Designing a nanobody against type III pantothenate kinase

Type III pantothenate kinase is a bacterial enzyme that catalyses the first step of coenzyme A biosynthesis. The site considered here was a largely helical surface bordered by loops, where aromatic side chains lay among positively charged ones.

The target sequence, possibly a single domain of the enzyme: MDRMVKALCFDIGNTRIRYGLFGNDELMKKGEGVPDPELLKGVNYIAYTSVSSRNYEKVSRIFEQKRNVLHLSAAAQNILTINYTNPLTLGDDRVANALFLFFKFRNGLIIDAGTFITFDLVRKTTHYPLAIIPGIHLLKEIYKRGDNLKKLTPEIGKIPLPHSTGEAIASGLYSLLRGSFREILSLLSEAPDKIILTGGDAHILKDIISEAQVEEDATLWGIYFWLKNQISDFTL

The starting binder, a nanobody of 114 residues: QVQLVESGGGLVQVGGSLRLSCVVSGSRLAFNPMGWYRQAPGKRREMVADISYMSYTDYAGSVKGRFTISRDNAKKTSYLQMNNVKPEDTGVYYCRLYAPTDYWGQGTQVTVSS

All structures and outcomes were computed predictions, and none was tested by experiment. Residues are numbered sequentially along each chain, without an antibody numbering scheme. A script made each mutant from the parent sequence, meaning the best design up to that point.

The starting nanobody used all three of its binding loops. In CDR1, Phe31 lay against the target's Lys228 and Phe234. In CDR2, Asp50 formed a salt bridge with target Arg106, while Ser52, Tyr53, Met54 and Tyr56 followed the target segment from Phe103 to Phe105. In CDR3, Tyr98 met target Phe102, and Pro100 rested on target Ile79 and Leu80.

The first mutant, D58A + P100K, strengthened the modelled interaction. In CDR3, Lys100 kept the proline's contacts and extended them to Asn78 and Thr81 of the same target loop. Lysine is long and flexible, and its methylene groups can lie along a surface that a compact proline ring cannot span. In CDR2, Asp58 had only grazed target Arg106, and alanine made no lasting contact. The wider coverage at position 100 was the likelier source of the gain, although the substitutions were not separated. Both entered the parent sequence.

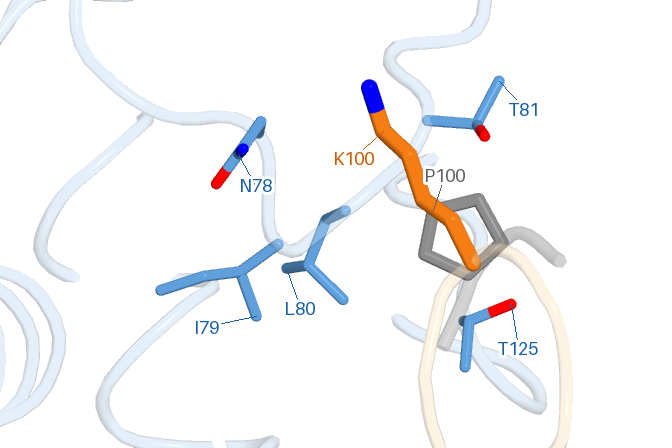
P100K beside target Asn78, Ile79, Leu80 and Thr81, with the old side chain in gray, the new one in orange and target residues in blue. Dashes in these pictures mark polar contacts in a single prediction; some don't hold up in repeat predictions, and the text doesn't count them.

With Y53F + Y98E, the modelled interaction became much weaker. Tyr53 in CDR2 had formed hydrogen bonds with target Asp25 and Lys228. Phenylalanine, which lacks the hydroxyl, lost these while staying against target Phe103 and Phe225. In CDR3, Tyr98 had leaned on target Phe102 and Arg106 and hydrogen bonded to the arginine, whereas glutamate only brushed them and formed no salt bridge. Both positions thus gave up contacts, and the parent sequence was kept.

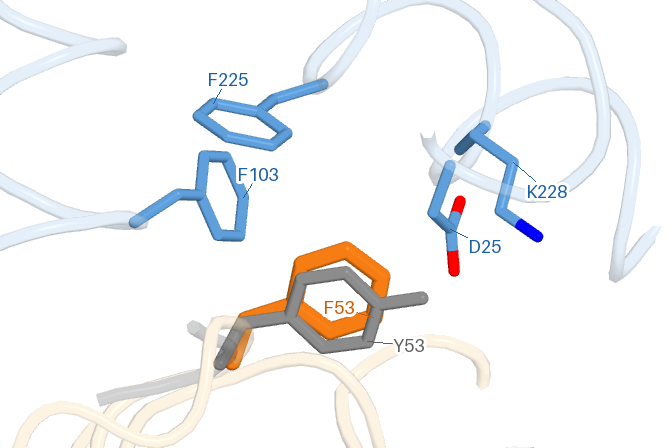
Y53F with target Asp25, Phe103, Phe225 and Lys228.

N32Y + S52T gave a stronger modelled interaction. Asn32 in CDR1 had scarcely reached the target, but tyrosine settled against its Ile79, Phe102 and Phe103 and formed a hydrogen bond with its Asn229. A ring tipped with a hydroxyl suits such a nonpolar patch with a polar rim. In CDR2, Thr52 did what serine had done, including hydrogen bonding to the backbone of target Lys104. The contacts therefore pointed to Tyr32, though a contribution from threonine could not be excluded. The gain came even as binder Tyr53 lost its hold on target Phe103, and both substitutions were carried forward.

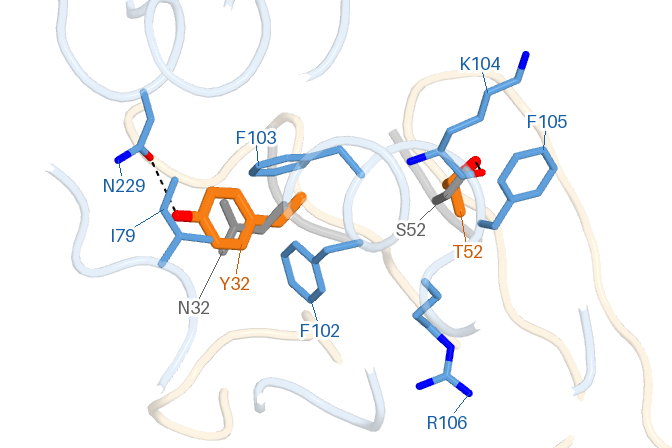
N32Y + S52T with target Ile79, Phe102, Phe103, Lys104, Phe105 and Asn229.

The next mutant, F31T + D50P, weakened the modelled interaction greatly. Phe31 in CDR1 had spanned target Phe103, Lys228 and Asn229, of which the small threonine reached only Lys228. The neighbouring binder Tyr32 also lost its hydrogen bond. In CDR2, Pro50 still touched target Arg106 but had no charge with which to maintain the salt bridge. Proline also restricts the backbone, so lost packing, lost charge pairing and strain were all plausible causes.

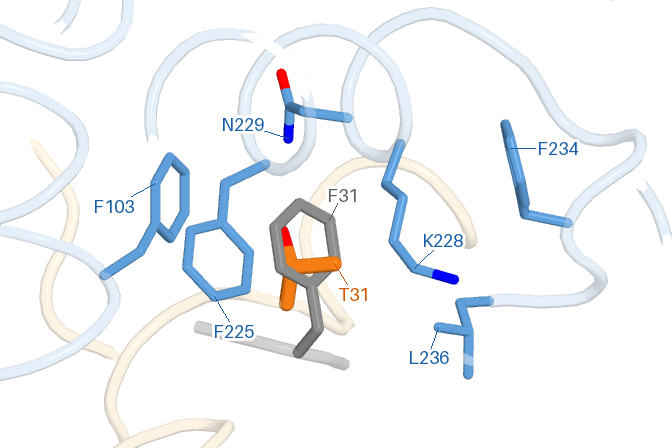
F31T with target Phe103, Phe225, Lys228 and Asn229.

Y32L + Y53S made the modelled interaction weaker. In CDR1, Leu32 preserved nonpolar contact with target Ile79 and Phe103, but it missed Phe102 and could not hydrogen bond to Asn229. In CDR2, Ser53 gave up the tyrosine's contacts with target Asp25 and Lys228 and instead made a backbone hydrogen bond with Phe103. That bond and several gains elsewhere apparently failed to make up for the two missing rings.

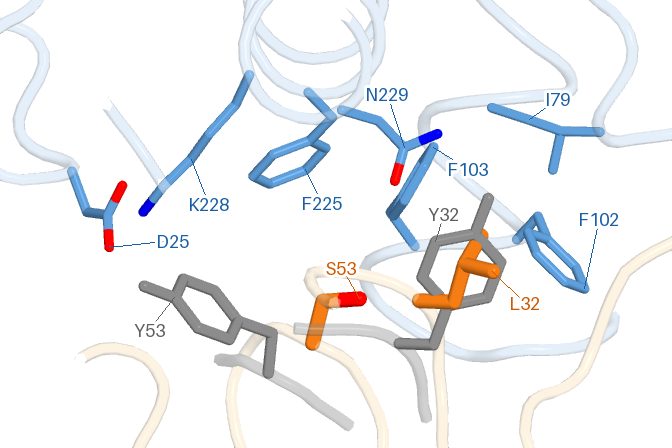
Y32L + Y53S with target Asp25, Ile79, Phe102, Phe103, Lys228 and Asn229.

When F31Y + Y56M was introduced, the modelled interaction weakened. Tyr31 retained the phenylalanine's contacts and added a hydrogen bond to the backbone of target Asn229. In CDR2, Tyr56 had lain against target Phe105 and Lys194, whereas methionine touched Phe105 and Lys104. Losing ring-to-ring contact may have been costly, or the new hydroxyl at position 31 may not have repaid the cost of removing it from water. An added hydrogen bond did not guarantee an improvement.

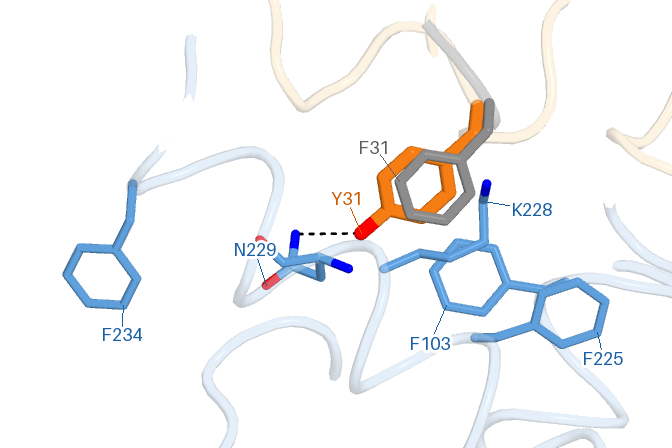
F31Y with target Phe103, Phe225, Lys228 and Asn229.

Y56D + Y98E produced a weaker modelled interaction than the parent sequence. Each acid found a complementary charge, with Asp56 in CDR2 forming a salt bridge to target Lys194 and Glu98 in CDR3 forming one to Arg106. However, the binder's Arg96 now lay near that same positively charged arginine. Surface salt bridges often yield little because water already solvates the separate charges well, and aspartate was probably a poorer neighbour than tyrosine for target Phe105.

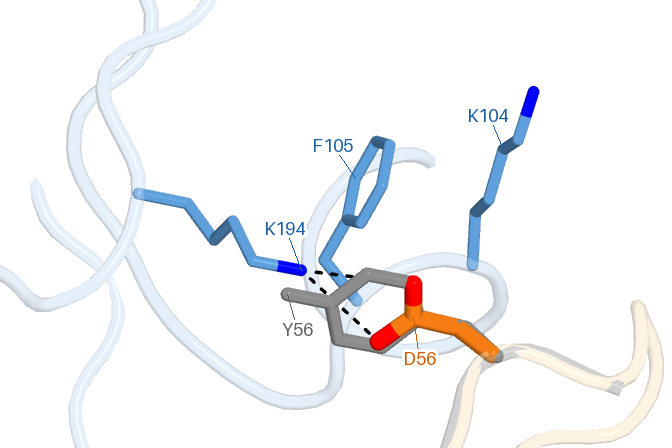
Y56D with target Lys104, Phe105 and Lys194.

For Y32V + Y98Q, the modelled interaction was far weaker. The short, branched Val32 still met target Phe102 and Phe103, but it lost Ile79 and the hydrogen bond to Asn229, and binder Phe31 lost contact with Phe103. Gln98 left target Arg106 and made only glancing contact with Phe102 and Thr125. Both mutants that shrank Tyr32 had now fared poorly, suggesting that its reach mattered, though each carried a second substitution.

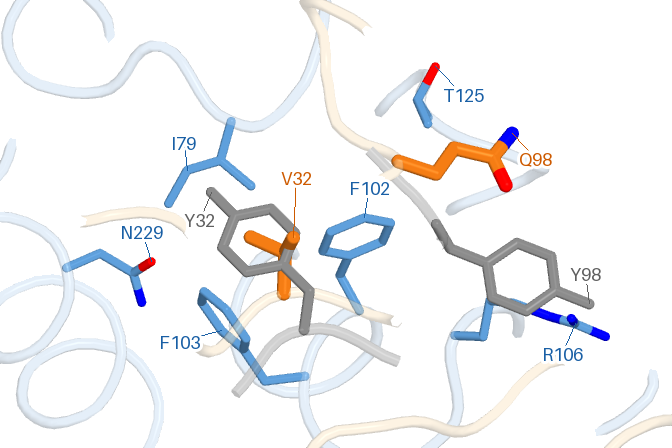
Y32V + Y98Q with target Ile79, Phe102, Phe103, Arg106, Thr125 and Asn229.

The quadruple mutant S27Y + Y56F + A99T + K100Y sharply weakened the modelled interaction. The clearest loss was in CDR3, where Lys100 had hydrogen bonded to target Asn78 and lain along Ile79, Leu80 and Thr81. Tyrosine merely skimmed this loop, perhaps because a rigid ring could not follow its contour. Phe56 kept the contacts of Tyr56, Thr99 remained as marginal as alanine, and Tyr27 in CDR1 gained a hydrogen bond to the backbone of target Phe234. K100Y was thus the likeliest cause, although it was not tested alone.

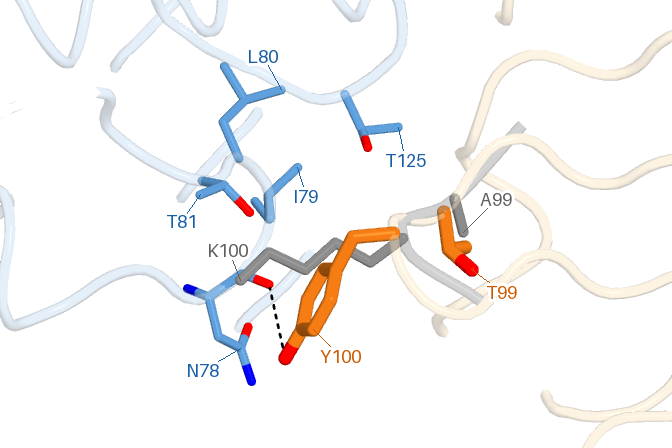
A99T + K100Y with target Asn78, Ile79, Leu80, Thr81 and Thr125.

With Y53F + S55D + A58D + Y98E, the modelled interaction grew stronger. In CDR2, Phe53 lost the hydrogen bond to target Asp25 but stayed against Asp25 and Lys228 and added Phe225. In CDR3, Glu98 touched target Phe102 and formed a salt bridge with Arg106, although binder Arg96 again lay close to that arginine. Neither Asp55 nor the restored Asp58 in CDR2 made a lasting contact, but their negative charges may have complemented this basic site from a distance. This mutant became the parent sequence.

Y53F + Y98E had been strongly unfavorable earlier, when the glutamate formed no salt bridge. Here the pair was accompanied by Tyr32, Thr52 and the two aspartates, a reminder that substitutions have to be judged together with the sequence around them.

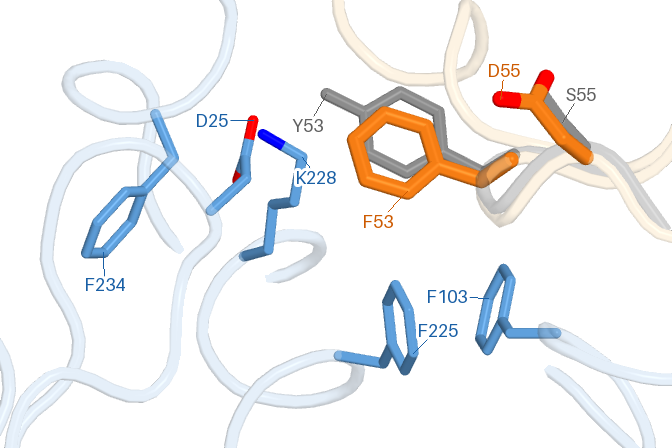
Y53F + S55D with target Asp25, Phe103, Phe225 and Lys228.

Against this parent sequence, F31L + F53M + R96T + E98T gave a weaker modelled interaction. Leu31 in CDR1 kept target Lys228 and Asn229 but lost the rings of Phe103 and Phe225, while Met53 in CDR2 retained only Phe225. In CDR3, Thr96 removed the positive charge near target Arg106, but Thr98 removed the salt bridge to it. Any relief from repulsion seemed to be outweighed by the combined losses.

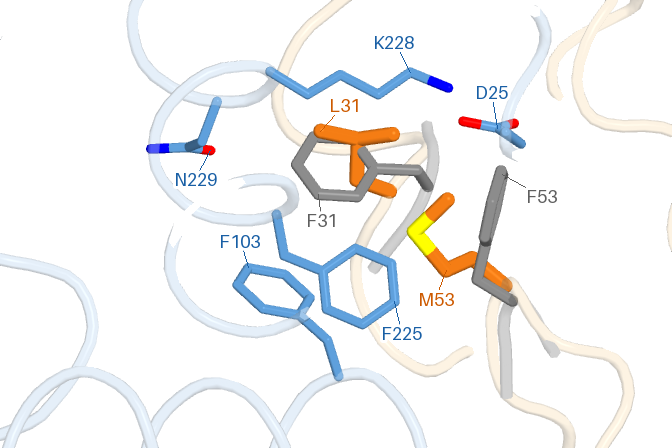
F31L + F53M with target Asp25, Phe103, Phe225, Lys228 and Asn229.

Y56E + R96S left the modelled interaction weaker. Ser96 made no lasting contact and eliminated the like-charge pairing with target Arg106, this time with the salt bridge from binder Glu98 intact, although Glu98 lost contact with target Phe102. Glu56 touched target Lys104 and Phe105 but formed no salt bridge, and binder Asp58 came near the similarly charged target Asp193. Exchanging a ring for a carboxylate beside Phe105 was a plausible cost.

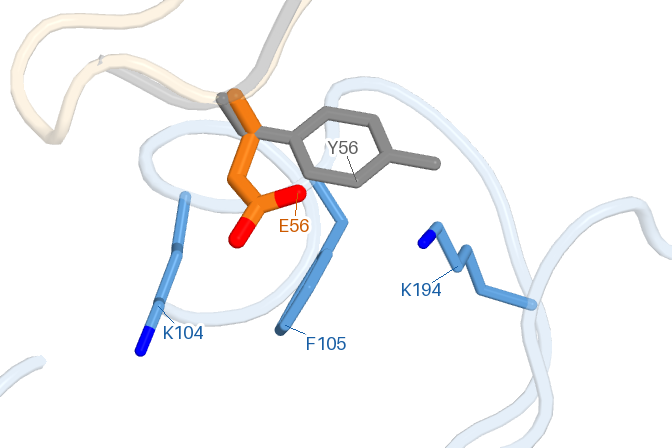
Y56E with target Lys104, Phe105 and Lys194.

Y56H + R96P caused a large weakening of the modelled interaction. Histidine still met target Phe105, and proline removed the charge near target Arg106, so the contacts at the substituted positions did not explain the result. Elsewhere, binder Lys100 lost its hydrogen bond to the backbone of target Asn78 and its contact with Ile79, and binder Phe53 parted from target Lys228. A proline at the base of CDR3 may have disturbed the placement of that loop.

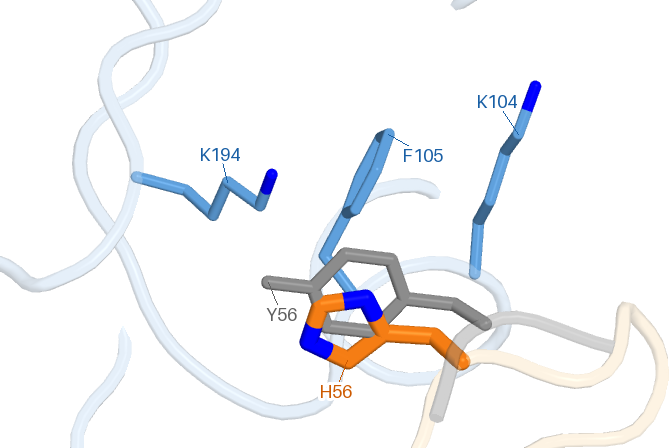
Y56H with target Lys104, Phe105 and Lys194.

After F31L + E98D, the modelled interaction was essentially unchanged. This time Leu31 reached the same target residues as phenylalanine, namely Phe103, Phe225, Lys228 and Asn229, which suggested that nonpolar bulk could serve there without a ring. The shorter Asp98 lost target Phe102 but preserved the salt bridge with Arg106. With no clear gain, the parent sequence stood.

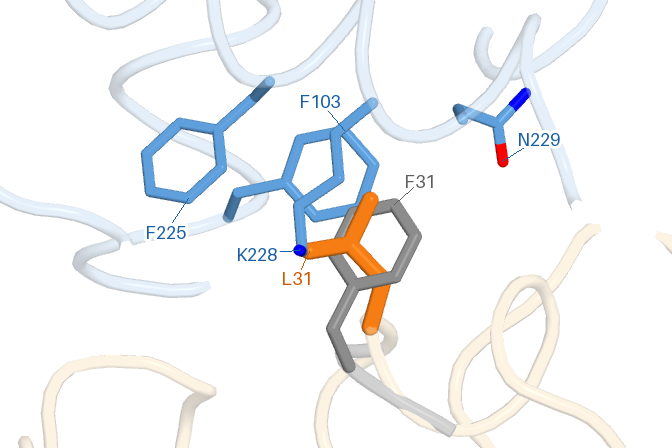
F31L with target Phe103, Phe225, Lys228 and Asn229.

T52S + F53Y + D55S + E98Y, which restored four starting residues, weakened the modelled interaction. Tyr53 regained its hydrogen bonds with target Asp25, Lys228 and the backbone of Phe103. However, Tyr98 could only lean on target Arg106 without a salt bridge, and Ser52 no longer touched that arginine. Position 55 remained out of contact. In CDR1, Tyr32 lost its hydrogen bond to target Asn229, and Phe31 lost target Phe225. Better hydrogen bonding at one position apparently did not offset losses across all three loops.

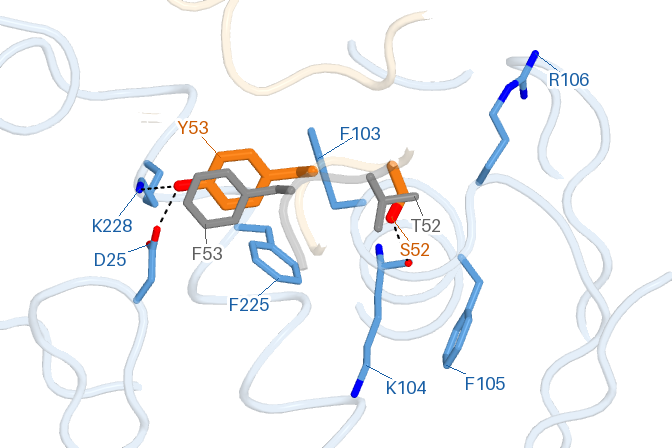
T52S + F53Y with target Asp25, Phe103, Lys104, Arg106, Phe225 and Lys228.

The best design was therefore the tenth mutant, which differed from the start by N32Y + S52T + Y53F + S55D + Y98E + P100K. Its modelled interaction was far stronger than that of the starting nanobody, and its interface was predicted with confidence.

Its sequence: QVQLVESGGGLVQVGGSLRLSCVVSGSRLAFYPMGWYRQAPGKRREMVADITFMDYTDYAGSVKGRFTISRDNAKKTSYLQMNNVKPEDTGVYYCRLEAKTDYWGQGTQVTVSS

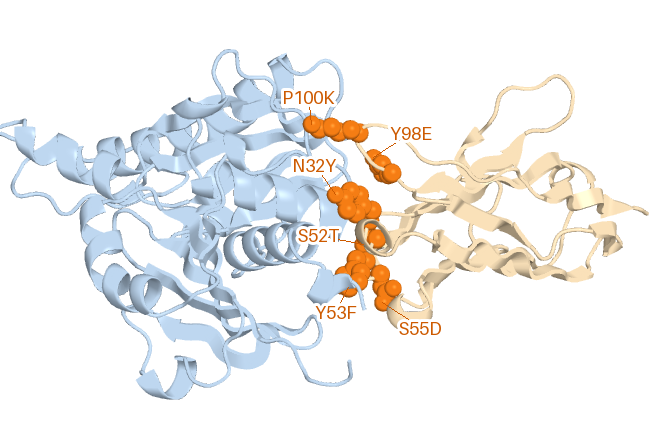
The whole final complex, with the target in pale blue, the binder in pale orange and the side chains that differ from the start as orange spheres.

Because every mutant carried several substitutions, the preferences of individual positions remained inferences. In CDR1, the predictions favored a bulky nonpolar residue at position 31, either phenylalanine or leucine, and a tyrosine at 32 that could cover target Ile79, Phe102 and Phe103 while hydrogen bonding to Asn229. In CDR2, they favored threonine at 52 against the backbone of target Lys104, an aromatic ring at 53 near Phe225 and Lys228, and tyrosine at 56 beside Phe105. Target Arg106 was best served by acids at binder positions 50 and 98, and the target loop from Asn78 to Thr81 by a long, flexible lysine at 100. The binder's Pro33 and Met54 also lay in the interface but were never varied.

The predictions went against mutants with small side chains at binder positions 31, 32 or 53, proline at 50 or 96, or tyrosine at 100. No mutant that replaced the binder's Tyr56 or Arg96 improved on its parent sequence, even when it added a salt bridge or removed an apparent repulsion. On this surface, complementary charge was favored when the nonpolar contacts around it were preserved.